# Shaping a minibinder for a YolD-like protein

Our target is a YolD-like family protein from Bacillus, possibly just one domain of it. The site combines an exposed strand with part of a helix and nearby loops.

Target sequence: MKRPVLDMAQIEDMEMIKSEAMEFNNAIQLSVFKPLPLLNGPEAGEIIYIEGKIHYINRIRKVFHVVDSKGDTNIIKFEDVVDIEIR

Our 75-residue starting binder: GEIRELPPAEYERMARENGLESDVEEAIEVAKKTGEPQEMFFRSIVDDKLYNFEIFAEKDENGEPRAIVLQRRLN

Here is the predicted structure of the unmutated complex.
Amino acid sequence: MKRPVLDMAQIEDMEMIKSEAMEFNNAIQLSVFKPLPLLNGPEAGEIIYIEGKIHYINRIRKVFHVVDSKGDTNIIKFEDVVDIEIR
Amino acid sequence: GEIRELPPAEYERMARENGLESDVEEAIEVAKKTGEPQEMFFRSIVDDKLYNFEIFAEKDENGEPRAIVLQRRLN
Repeated sequence: MKRPVLDMAQIEDMEMIKSEAMEFNNAIQLSVFKPLPLLNGPEAGEIIYIEGKIHYINRIRKVFHVVDSKGDTNIIKFEDVVDIEIR
Repeated sequence: GEIRELPPAEYERMARENGLESDVEEAIEVAKKTGEPQEMFFRSIVDDKLYNFEIFAEKDENGEPRAIVLQRRLN
């Protein structure tokens, strides 16, 4: 599948959710676009799901850190996030 | 929370404990090169508290840039 396109309102809503989730230590579920260009061309990829808690948001580099239930840190680019749900 | 300056040993230790060594190193480098304060918000993996680092550079007595890290605990 191709990378989903989000409008500015969706992007701004997700920024507010990231901040709230980190401030209140909420568990979240993320839908993340993972590029796989070798499978179906240069814009191809799949959606993966990551569950955990946000420990760090870098708004300059546009990445954030999610620590999952296994204790592993997942470093996620803002541009790869399709959806954020607070659990 | 009160703002306090952290000595290098302390902010380097906090960065290691939270997997932020490269992020803090880069923020210091940017502050030194640009003269612009850098800001980091994170939730500590160790104590589960929110922290703010404000990172800026001042020149020491020899004209060499020195990083200043101010910490504020937010909860």

The binder's first strand lies along the target's H55 and Y56. Binder L20, D23, M40 and F42 gather around that tyrosine, while binder L50 rests on the target's helical M22 and E23.

Every structure here is computed, and every verdict on binding comes from a prediction about the interface, with nothing measured. Each design changes the best binder so far, which we call the template.

## 1. R43Y

With R43Y, predicted binding is much weaker. The binder's arginine, on the first strand, hydrogen-bonds to the backbone of target M22 and E23, touches target N25, and pairs backbones with target H55. The tyrosine version has no reliable placement, so we cannot tell which loss matters.

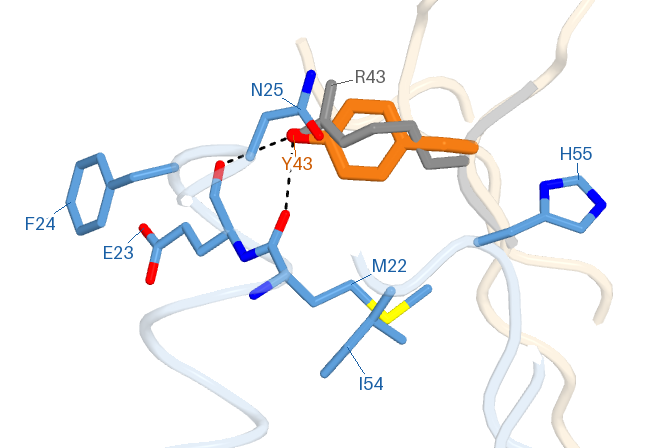
R43Y near target M22, E23, N25 and H55, with the old side chain gray, the new one orange and target residues blue. Each close-up shows one of several predicted models, with close polar atoms joined by dashes; the text goes by what most predictions agree on, which may be fewer bonds.

## 2. N18Q, F41M and I45L

Together, N18Q, F41M and I45L increase predicted affinity. In the binder's first helix, N18 has no steady partner, whereas Q18 lies against target H55 and hydrogen-bonds to it through backbone. Loop residue L45 keeps H55 and adds target V67, while position 41 still only grazes the target. Better enclosure of the histidine may help, though we cannot divide the credit. This becomes the template.

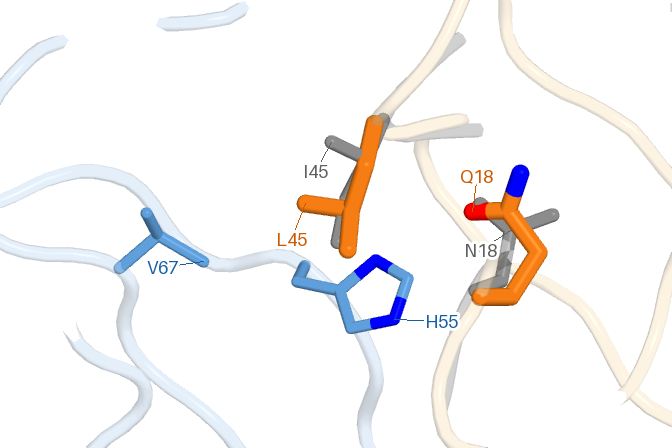
I45L and N18Q with target H55 and V67.

## 3. F42M and R43F

Add F42M and R43F, and the design is more likely to bind, by the model. M42 keeps target H55 but releases Y56. F43 gives up arginine's bonds to the target helix while retaining N25 and the backbone pairing with H55.

Elsewhere, binder M41 now packs and pairs backbones with target I57, binder D23 switches its hydrogen bond from target N58 to H65, and binder D48 loses its bond to target N25. Longer strand pairing plausibly outweighs the losses. A ring can evidently fit at 43, although its neighbors also differ from design 1. We carry both changes forward.

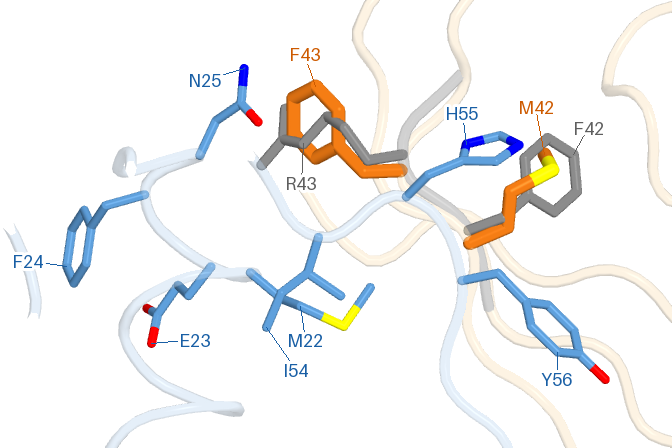
R43F and F42M with target M22, E23, N25, H55 and Y56.

## 4. M41A

M41A is predicted to be very harmful. The binder's methionine lies against target M22 and I57, and with alanine the model finds no convincing complex. Alanine can still make backbone bonds, so the missing hydrophobic side chain is the likely cause.

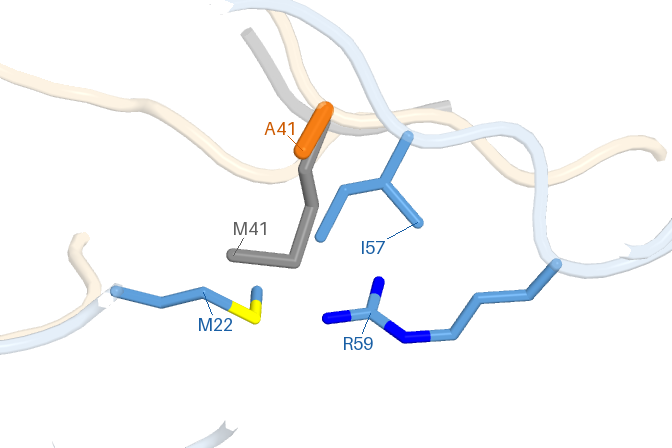
M41A beside target M22, I57 and R59.

## 5. E39R

Predicted affinity decreases sharply with E39R. This first-strand glutamate only brushes target N58 and I60, yet the arginine version docks uncertainly. Positive charge near target R59 and R61 might be unwelcome, but the contacts alone do not explain it.

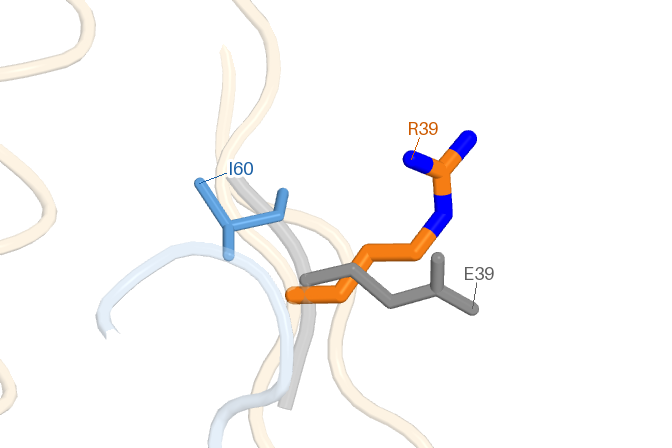
E39R, overlaid on the template's pose, near target I60.

## 6. E26D, Q38R and M42Q

Combining E26D, Q38R and M42Q makes predicted binding far weaker. In the template, E26 on the second helix forms a salt bridge with target R61, Q38 skims target I60 and R61, and M42 covers target H55. No trustworthy arrangement emerges, and any of the three could be responsible.

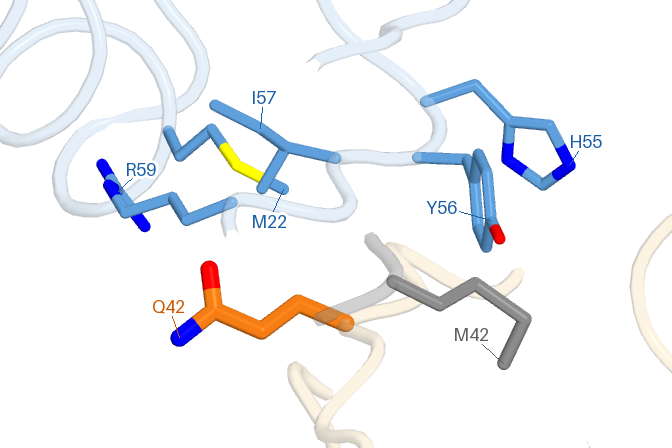
M42Q, overlaid on the template's pose, with target M22, H55, Y56 and I57.

## 7. E26D and E39D

The design with E26D and E39D is predicted to bind more weakly. Both acids shorten by one carbon. D26 keeps the salt bridge to target R61, D39 remains peripheral, and binder M40 even gains contact with target N58. These contacts leave the decline unexplained.

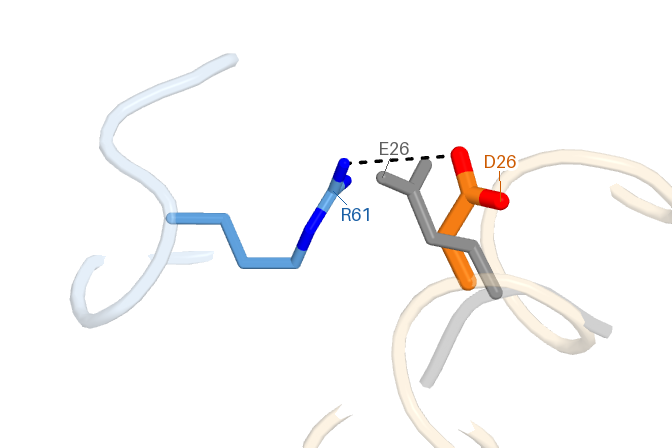
E26D beside target R61.

## 8. L20Y and M41K

With L20Y and M41K, the binder is far less likely to bind, by the model. L20, on the second helix, nestles against target H55 and Y56, where tyrosine may be too bulky. Lysine brings charge to the nonpolar patch of target M22 and I57. Either could explain why the complex becomes uncertain.

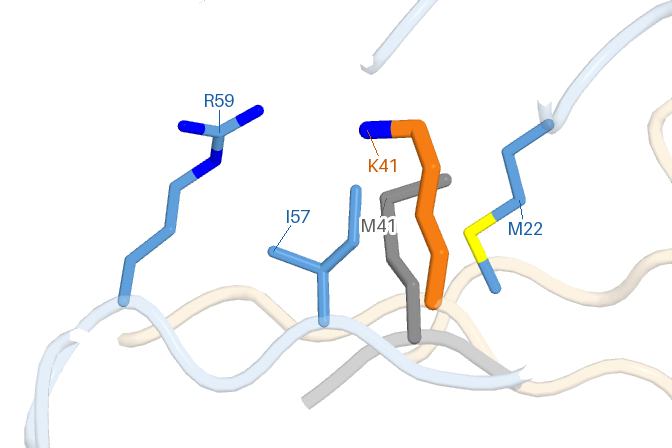
M41K with target M22, I57 and R59.

## 9. Q18D and L50M

Q18D with L50M is predicted to be strongly harmful. The template's Q18 touches target H55, and L50, on the second strand, touches target M22. Aspartate is shorter and charged, and methionine is more flexible than leucine, but without a dependable pose we cannot separate their effects.

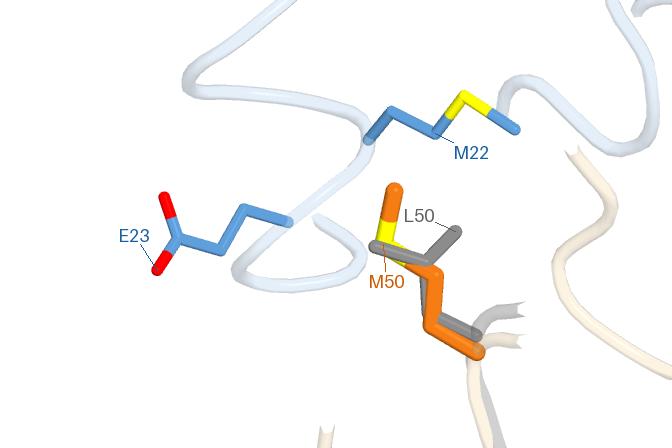
L50M near target M22 and E23.

## 10. M40Q and L45D

Next come M40Q and L45D, and predicted affinity decreases steeply. Binder M40 sits against target Y56 and binder L45 against target H55. The variant has no clear docking position, perhaps because polar groups replace greasy surfaces that cover those rings.

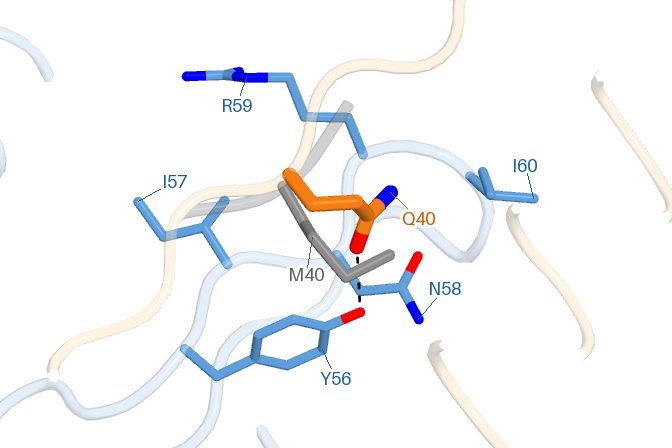
M40Q alongside target Y56 through I60.

## 11. E39G and M41F

For E39G plus M41F, predicted binding is much weaker, and the placement is unreliable. Glycine may loosen the strand, and a rigid ring may fit target M22 and I57 less well than methionine. Our starting binder does have F41, but there it hardly reaches them.

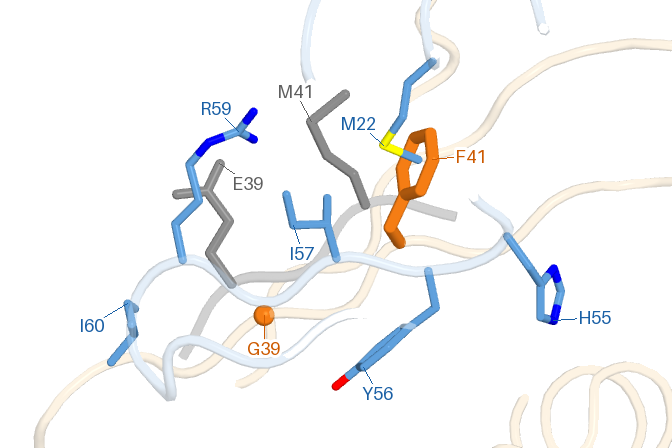
M41F and E39G, overlaid on the template's pose, with target M22, I57 and I60.

## 12. E26Q and L45M

E26Q and L45M leave the design much less likely to bind, by the model. Glutamine removes the charge that pairs with target R61, and methionine reshapes the contact with target H55. The lost salt bridge is a reasonable suspect, though no firm structure confirms it.

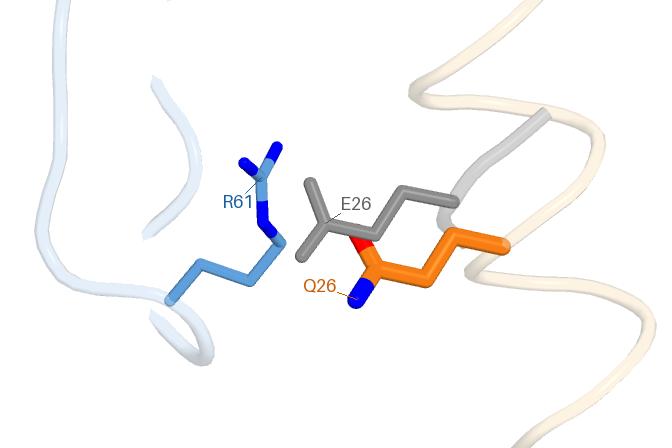
E26Q beside target R61.

## 13. M42Q

On its own, M42Q greatly decreases predicted affinity. Glutamine still lies against target H55, as methionine does, so the contacts do not show why. Presumably this spot prefers a nonpolar surface to an amide. This change could by itself account for design 6.

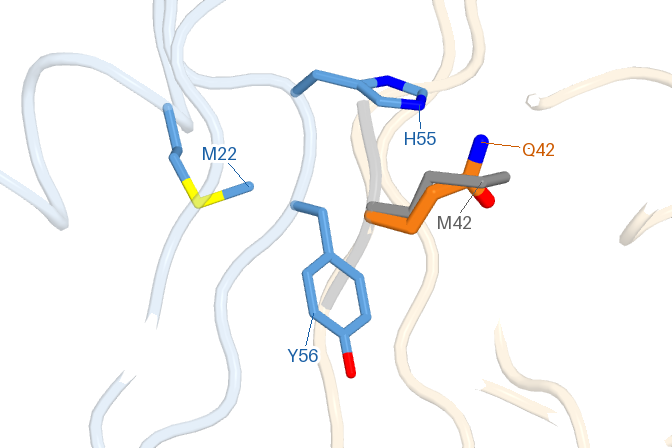
M42Q with target M22, H55 and Y56.

## 14. E39S, M41R and M42L

The trio E39S, M41R and M42L is predicted to bind far more weakly. Serine removes a peripheral charge, arginine adds one beside target M22 and I57, and leucine alters the cover over target H55. No credible pose results. Trouble at 41 would fit the earlier designs, but is not isolated here.

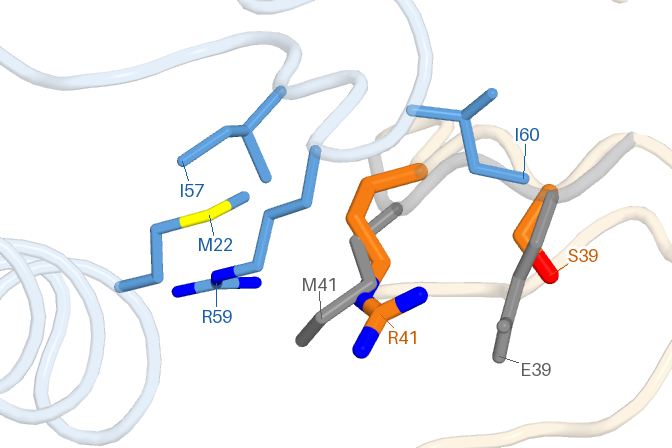
M41R and E39S, overlaid on the template's pose, with target M22, I57, R59 and I60.

## 15. E26W

Predicted binding is far weaker with E26W. Tryptophan still touches target R61 but cannot form a salt bridge, and binder D23 takes up that role. The replacement apparently does not compensate, suggesting that the charge or size at 26 matters.

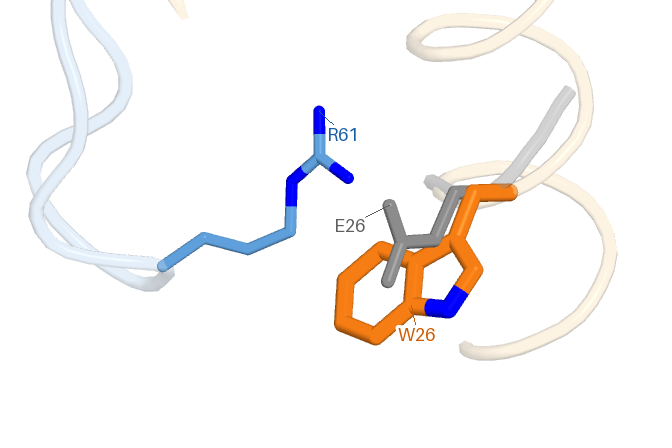
E26W beside target R61.

## 16. D23E

D23E, in the binder's second helix, is predicted to be helpful. Aspartate already touches target Y56 and hydrogen-bonds to target H65. Glutamate keeps both and also packs against H65, probably thanks to its extra carbon, while binder V30 gains contact with target R61. This becomes the template.

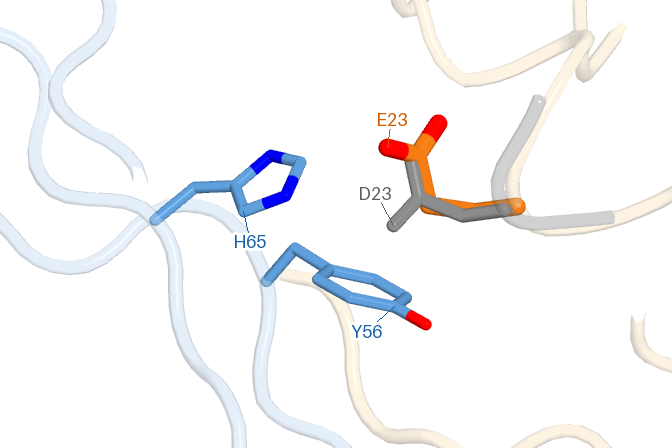
D23E with target Y56 and H65.

## 17. E23H and E39Q

Changing the binder by E23H and E39Q sharply decreases predicted affinity. Histidine replaces the flexible acid that meets target Y56 and H65, and glutamine neutralizes the strand's edge. Disrupting the H65 bond may matter, but the docking is too uncertain to assign blame.

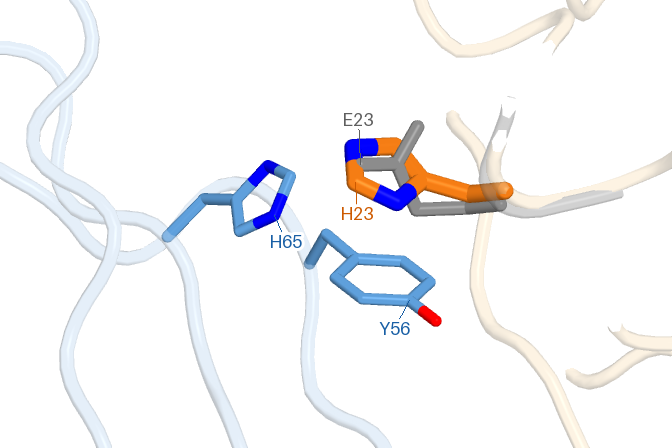
Binder E23H, overlaid on the template's pose, with target Y56 and H65.

## What this target wants

The best overall is design 16, carrying N18Q, D23E, F41M, F42M, R43F and I45L. Its modelled interface is confident, and it is predicted to bind far more tightly than our starting binder.

Final sequence: GEIRELPPAEYERMAREQGLESEVEEAIEVAKKTGEPQEMMMFSLVDDKLYNFEIFAEKDENGEPRAIVLQRRLN

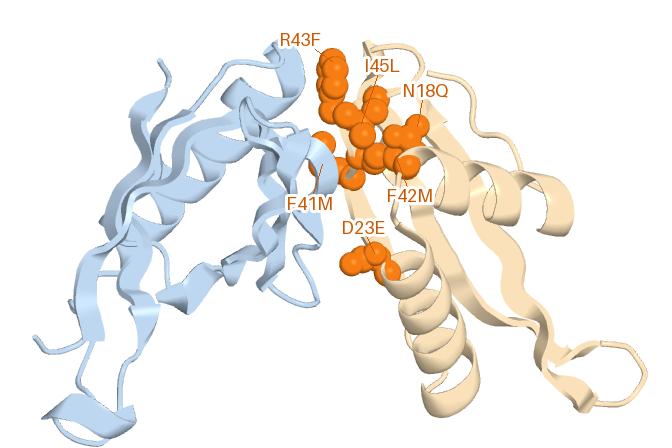
The final complex, with the target pale blue, the binder pale orange and side chains that differ from the start as orange spheres.

The predictions favor a binder strand that pairs its backbone with the target's, through M41 with I57 and F43 with H55. Around it they favor mostly nonpolar cover: binder M41, F43 and L50 on target M22, binder L20 and M40 on target Y56, and binder L20, M42, L45 and Q18 around target H55. Binder position 23 does best with a glutamate reaching target H65, and V30 meets target R61.

They also favor keeping binder E26 and E39, although neither is a steady contact in the final model. Avoid shrinking M41, making M42 polar, putting tryptophan at 26 or reversing the charge at 39. Charges at 41 and 45 also look unpromising, though they appear only alongside other changes.